# A nanobody at the surface of a hydrolase

Target, a hydrolase: METDYKIIAVDFDGTLCYSNWPDLGAPNKTLIEYLIKEKAAGNKLILWTCRAGQALMDATRWCEDHGVSFDAVNDNLPEIVELYGNNSRKITCDLYIDDRSVYIDAMGNLQGAAL

Starting nanobody binder, numbered sequentially: EVQLQASGGGLVQPGGSLRLSCAASGITVSTSLMSWYRQAPGKQREVVATITTAGITHYQDSVEGRFTISRDMAKNTVYLQMNSLKPEDTAVYFCNALRYSGGPSDYWGQGTQVTVSS

The predicted pose of the binder on its target:
């Protein structure tokens, strides 16, 4: 299924914020500028984080303080849930941005900093 | 000038309900991250509930399931519906707005007292 826009899932700790959990840290300014541009272009952002409760509220406020607002947090966008008629634990997105990831390239090879 | 006018506090028995209102002027609630904070005597101010610019709500663990944050765009007002109130909810409640406009801007309302006591 295809939307008219991209859905970008992004992690907080070690990705958006160089935090020393539970403490906040320096912003990843390059990533923040990218996300602001993507949102301005009509694309949607999901915060995909292990944070919960107070720590999640701190992260959400930190992101908005830096100009980044999310269309969903640890959840599918509402229109995706409606489209499929269910809400899987794994989110639907076009791109994952996470400092702890490995991906499969077009040739079928594993790629990523942790390899 | 940004003004946040909090109201709706009062004295209530345990198990009761109150609805707090935060009427905003000089700022638009739909384009700001809006929060309710509370401060009990001798304690630090703590966030209770947040509603993001996208309308996503978050709650402190101790109030989740009992409190509901909402907003009315037509009235430019944010609400905190407080149900099943407990003595530990006794505090001064404050409305806060965070607006990003070329840099963060943080605004506070005057507090409204909530007292839960038999």
């Amino acid at each position: 299924m295809e939307t008219d826009y991209k859905i970008i899932a992004v992690d907080f700790d070690g990705t958006l914020c160089y935090s020393n959990w539970p403490d906040l840290g320096a912003p990843n300014k390059t990533l923040i500028e990218y996300l602001i541009k993507e949102k301005a272009a009509g694309n949607k952002l999901i915060l995909w984080t292990c944070r919960a409760g107070q720590a999640l509220m701190d992260a959400t406020r930190w992101c908005e303080d830096h100009g980044v607002s999310f269309d969903a947090v640890n959840d599918n966008l509402p229109e995706i849930v409606e489209l499929y008629g269910n809400n899987s634990r794994k989110i639907t997105c076009d791109l994952y941005i996470d400092d702890r990831s490995v991906y499969i390239d077009a040739m079928g090879n594993l790629q990523g900093a942790a390899l | 000038e940004v003004q946040l006018q909090a109201s709706g506090g009062g004295l209530v028995q345990p198990g009761g309900s109150l609805r707090l209102s935060c009427a905003a002027s000089g700022i638009t609630v739909s384009t700001s991250l809006m929060s309710w904070y509370r401060q009990a005597p001798g304690k630090q101010r703590e966030v209770v509930a947040t509603i993001t610019t996208a309308g996503i709500t978050h709650y402190q663990d101790s109030v989740e399931g009992r409190f509901t944050i909402s907003r009315d765009m037509a009235k430019n007002t944010v609400y905190l519906q407080m149900n099943s109130l407990k003595p530990e909810d006794t505090a001064v409640y404050f409305c806060n707005a965070l607006r990003y406009s070329g840099g963060p801007s943080d605004y506070w309302g005057q507090g409204t007292q909530v007292t839960v006591s038999s």

All structures and binding effects here are computed, and only experiments could confirm them.

## Binder residues facing the target's Met57 to Asp65

The binder's Leu33 rests on target Thr60 and Glu64, and its Asn96 hydrogen-bonds to target Arg61. How do arginine in place of Leu33 and serine in place of Asn96 compare with the start?

Prediction: This design is predicted to bind worse, so the start remains the current lead. No reliable pose emerges to separate the two mutations' effects.

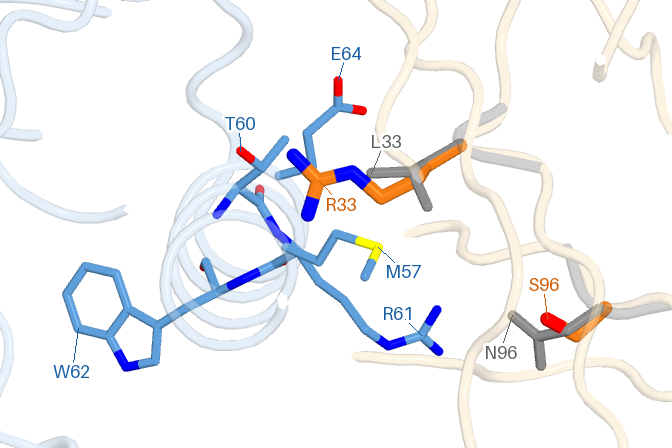
Arg33 and Ser96 overlaid on the earlier pose near target Met57, Thr60, Arg61 and Glu64, with old side chains gray, new ones orange and target residues blue. Throughout, dashed lines are the polar contacts of just the one model drawn; the text counts only contacts that most of the models share.

Binder Thr53, in CDR2, touches target Glu64 and hydrogen-bonds to it through backbone and side chain. What does asparagine in place of Thr53 do?

Prediction: It is expected to hurt. The pose is uncertain, but asparagine may hold its polar group too far out to copy threonine's bonding.

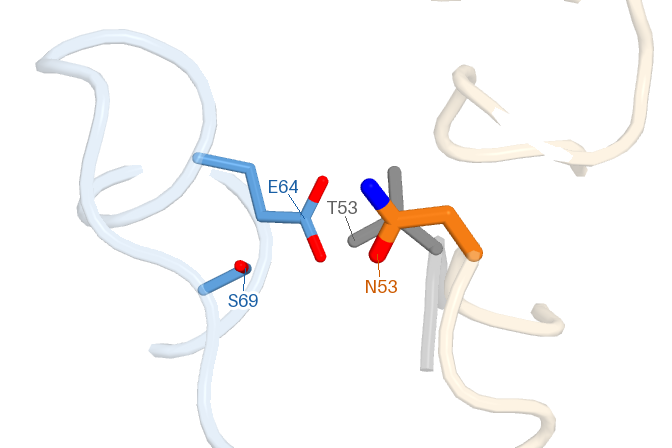
Asn53 overlaid on the earlier pose beside target Glu64 and Ser69.

In CDR3, binder Leu98 lies against target Arg61, Glu64 and Asp65. What about tyrosine in place of Leu98?

Prediction: Worse binding is predicted. The ring may be too bulky here, though no dependable pose shows this.

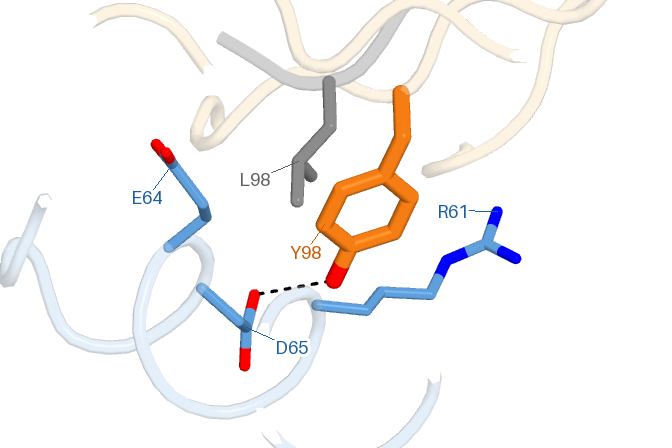
Tyr98 with target Arg61, Glu64 and Asp65.

Binder Pro104 touches target Asp65. How does isoleucine in place of Pro104 fare?

Prediction: The mutation is expected to hurt. Its contacts are unresolved; proline's rigidity may help shape CDR3.

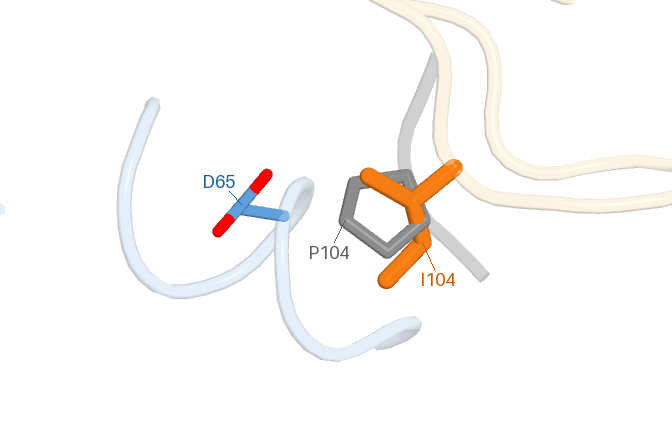
Ile104 overlaid on the earlier pose near target Asp65.

Binder Thr50 only grazes target Met57, while binder Leu33 meets target Thr60 and Glu64. What follows from asparagine in place of Leu33 and arginine in place of Thr50?

Prediction: The design is predicted to bind worse and cannot be placed reliably. Lost nonpolar contact or crowding by arginine could be responsible.

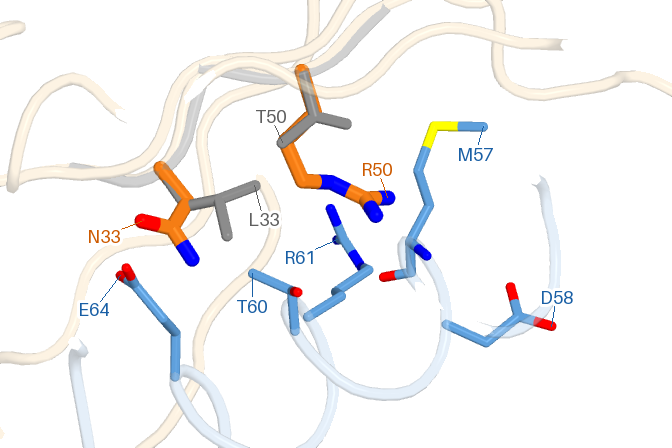
Asn33 and Arg50 overlaid on the earlier pose near target Met57, Thr60, Arg61 and Glu64.

What if the binder has valine in place of Thr50, which brushes target Met57, and valine in place of Asn96, which bonds to target Arg61?

Prediction: Together they are expected to hurt. The pose is unclear, although valine's side chain cannot reproduce asparagine's hydrogen bond.

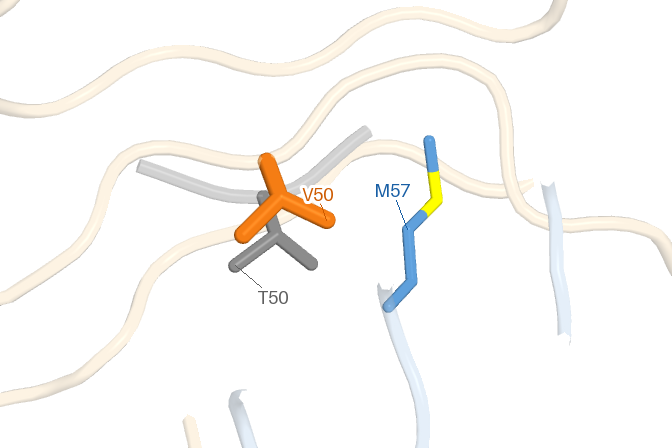
Val50 beside target Met57.

Binder His58 contacts target Leu56, Met57, Thr60 and Val73; binder Tyr100 contacts target His66 and Gly67. What comes of alanine in place of His58 with threonine in place of Tyr100?

Prediction: This design is predicted to bind better and becomes the current lead. Binder Ala58 and Thr50 rest on target Met57, and binder Thr100 meets target Glu64. Smaller side chains may let the nanobody settle more comfortably, but neither mutation can be credited alone.

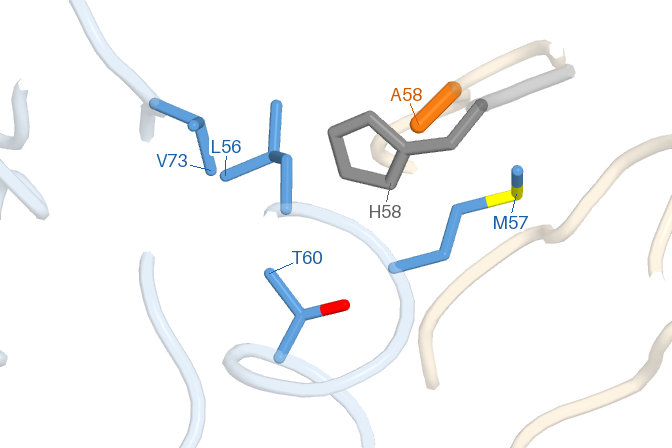
Ala58 with target Leu56, Met57, Thr60 and Val73.

## CDR2 and CDR3 along the target's helix and adjoining loop

In the current lead, Leu98 touches target Arg61 and Asp65. What is the effect of arginine in place of Leu98?

Prediction: Far worse binding is predicted, with no trustworthy pose. In this setting, repulsion from target Arg61 may outweigh attraction to Asp65.

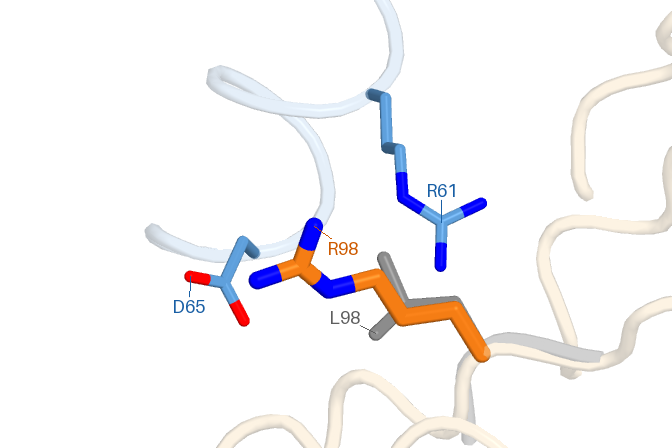
Arg98 overlaid on the earlier pose near target Arg61 and Asp65.

Binder Thr53 hydrogen-bonds to target Glu64, which binder Thr100 also touches. How do histidine in place of Thr53 and serine in place of Thr100 fare?

Prediction: They are expected to hurt greatly. The new contacts are unknown, but histidine, like asparagine earlier, may fit poorly where threonine bonds.

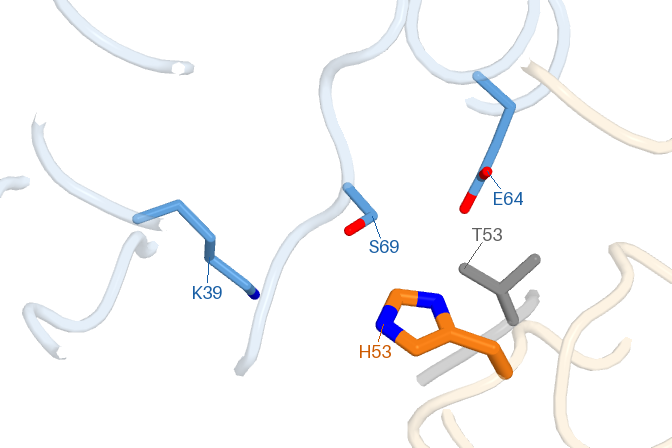
His53 with target Lys39, Glu64 and Ser69.

Binder Ile56 leans on Asp71 and Val73 in the target's loop. What happens with glycine in place of Ile56?

Prediction: The design is predicted to bind far better and takes over as the current lead. Binder Gly56 makes a backbone-to-backbone hydrogen bond with target Phe70, and binder Thr52 gains bonds to target Ser69 and the Phe70 backbone. Removing the side chain probably lets CDR2 approach closely enough to bond. That apparently outweighs the contacts binder Thr50 and Leu98 lose with target Met57 and Asp65, respectively.

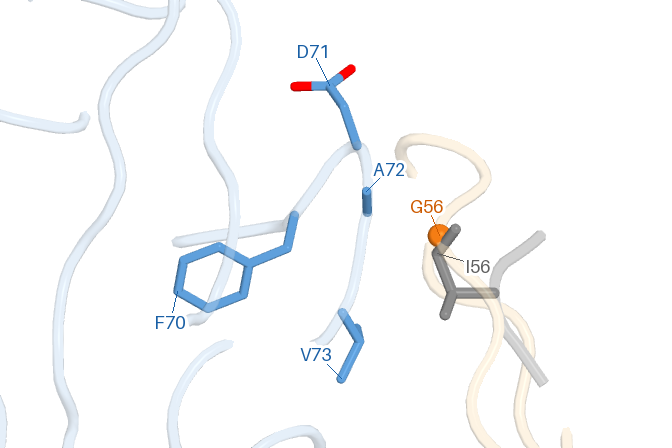
Gly56 with target Phe70, Asp71, Ala72 and Val73.

Binder Leu98 now rests only on target Arg61. What does arginine in place of Leu98 do in this design?

Prediction: Here it is expected to help, and it joins the current lead. Binder Arg98 forms a salt bridge with target Asp65 despite lying against the target's positively charged Arg61. Binder Tyr37 replaces Asn96 as a hydrogen-bond partner of that Arg61, and binder Thr100 reaches target Asp65. Only Gly56 distinguishes this from the earlier Arg98 design, so the altered fit of CDR2 plausibly lets arginine sit favorably.

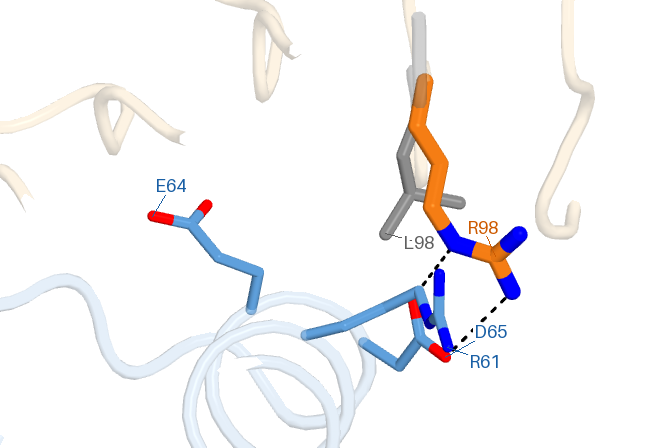
Arg98 with target Arg61, Glu64 and Asp65.

Binder Thr53 bonds to target Glu64 and Ser69, and binder Gly56 to the backbone of target Phe70. What about serine in place of Thr53 plus threonine in place of Gly56?

Prediction: The pair is predicted to bind far worse, and no convincing pose is found. A side chain at binder position 56 may block the close approach, though serine could also contribute.

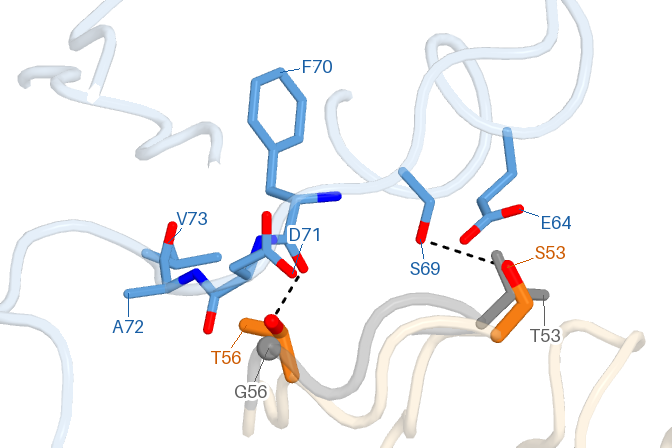
Ser53 and Thr56 with target Glu64 and Ser69 through Val73.

Binder Thr57 scarcely reaches target Val73. How does arginine in place of Thr57 compare?

Prediction: Predicted binding is about the same, so the current lead keeps threonine. Arginine also just skims target Val73, suggesting that this side chain contributes little.

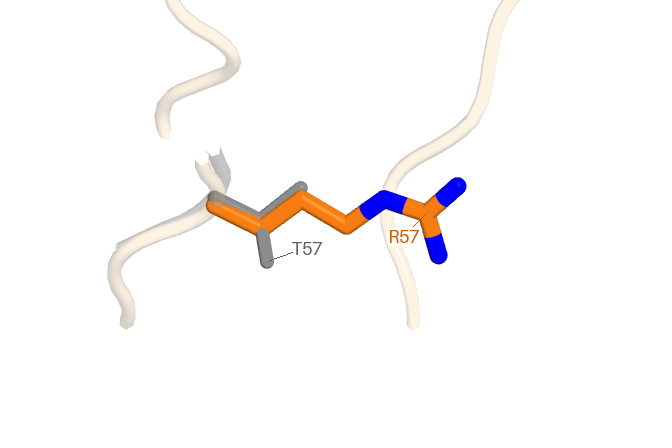
Arg57, with no target residue near enough to draw.

Binder Thr52 bonds to target Ser69 and the Phe70 backbone. What results from asparagine in place of Thr52, along with valine in place of Thr57, which grazes target Val73?

Prediction: These mutations are expected to hurt badly. Binder Asn52 keeps the bond to target Phe70 but loses Ser69, as do the backbones of binder Thr53 and Ala54. Binder Val57 remains marginal, making disruption around position 52 the likelier cause, although it is not isolated.

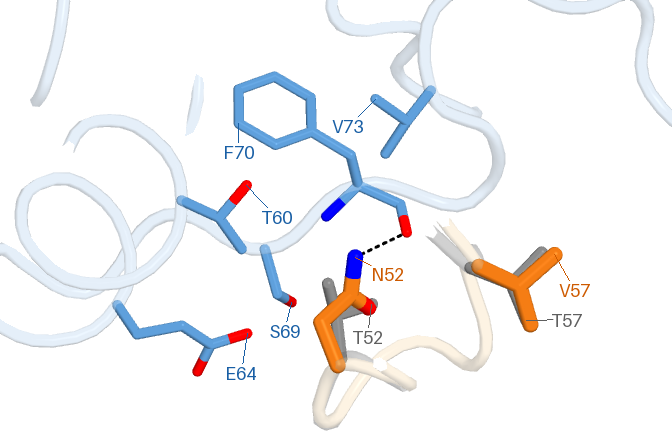
Asn52 and Val57 with target Thr60, Glu64, Ser69, Phe70 and Val73.

Given those same bonds to target Ser69 and Phe70, what does serine in place of the binder's Thr52 do alone?

Prediction: It is predicted to bind worse. The hydrogen bonds survive, while binder Thr100 loses touch with target Asp65. Local contacts do not explain the result; threonine's methyl group may steady the loop.

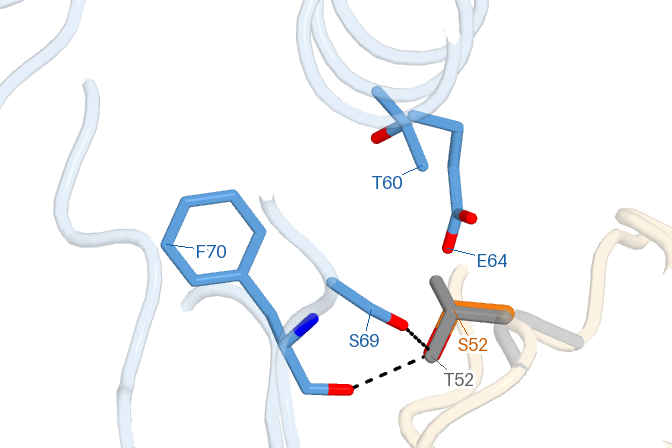
Ser52 with target Thr60, Glu64, Ser69 and Phe70.

## Around the target's Asp65 and Met57

Binder Arg98 lies against target Arg61 and forms a salt bridge with Asp65. What happens with lysine in place of Arg98?

Prediction: Far worse binding is expected, even though the salt bridge persists. Target Arg61 switches its hydrogen bond from binder Tyr37 back to Asn96, and binder Thr100 parts from target Asp65. Charge alone seems insufficient; arginine's broad, flat tip may better support the neighboring contacts.

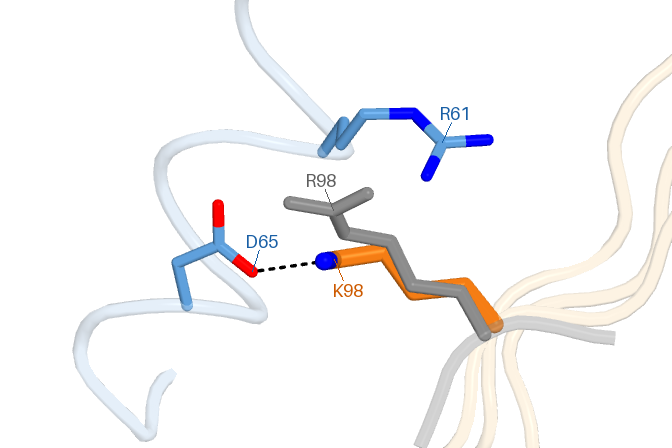
Lys98 with target Arg61 and Asp65.

Binder Thr50 hardly meets target Met57 and Thr60, while binder Thr100 touches target Glu64 and Asp65. How do isoleucine in place of Thr50 and tyrosine in place of Thr100 fare?

Prediction: The design is predicted to bind better, and both mutations are kept. Binder Ile50 presses against target Met57 and Thr60, while binder Tyr100 retains threonine's contacts and adds a hydrogen bond to target Asp65. The binder's framework Gln60 trades contact with target Gly53 for Gln54 and Met57. Fuller nonpolar packing and new hydrogen bonding may both contribute, but the mutations' shares are unknown.

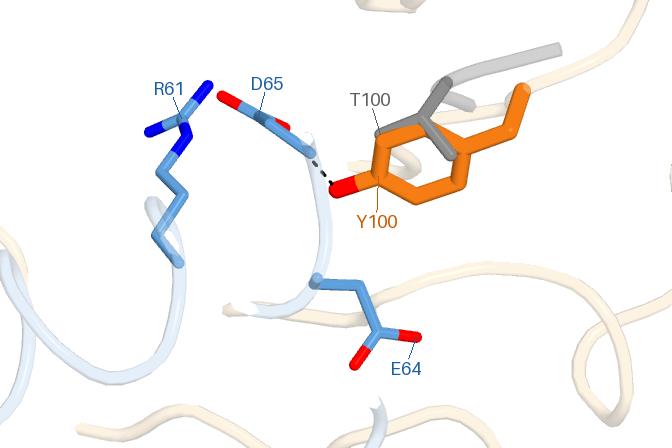
Tyr100 with target Arg61, Glu64 and Asp65.

## The whole interface

That design is the best overall, predicted to bind far better than the start, with a confidently modelled interface. It carries Ile50, Gly56, Ala58 and Arg98, with its original Tyr100 restored.

Final sequence: EVQLQASGGGLVQPGGSLRLSCAASGITVSTSLMSWYRQAPGKQREVVAIITTAGGTAYQDSVEGRFTISRDMAKNTVYLQMNSLKPEDTAVYFCNARRYSGGPSDYWGQGTQVTVSS

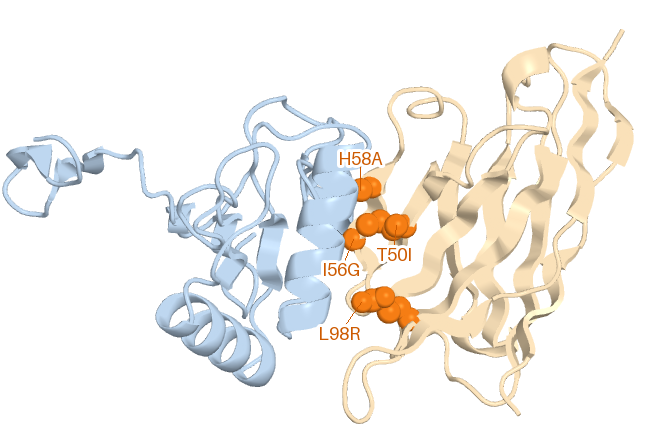
The final complex, with the target pale blue, the binder pale orange and side chains that differ from the start as orange spheres.

The predictions favor a CDR2 that hugs the target's loop: glycine at binder position 56 for backbone bonding to target Phe70, and threonines at 52 and 53 for the network with target Glu64, Ser69 and Phe70. Near target Leu56 and Met57, they favor a small residue at binder position 58 and nonpolar isoleucine at 50, each tested only alongside another mutation. Facing target Asp65, they favor binder Arg98 once Gly56 is present, with a hydrogen-bonding Tyr100 in the best combination.

On the binder, the predictions weigh against bulk at 56, replacing Thr52, Thr53 or Pro104, and lysine or tyrosine at 98. Paired mutations involving Leu33 or Asn96 are also expected to hurt, while position 57 appears to matter little.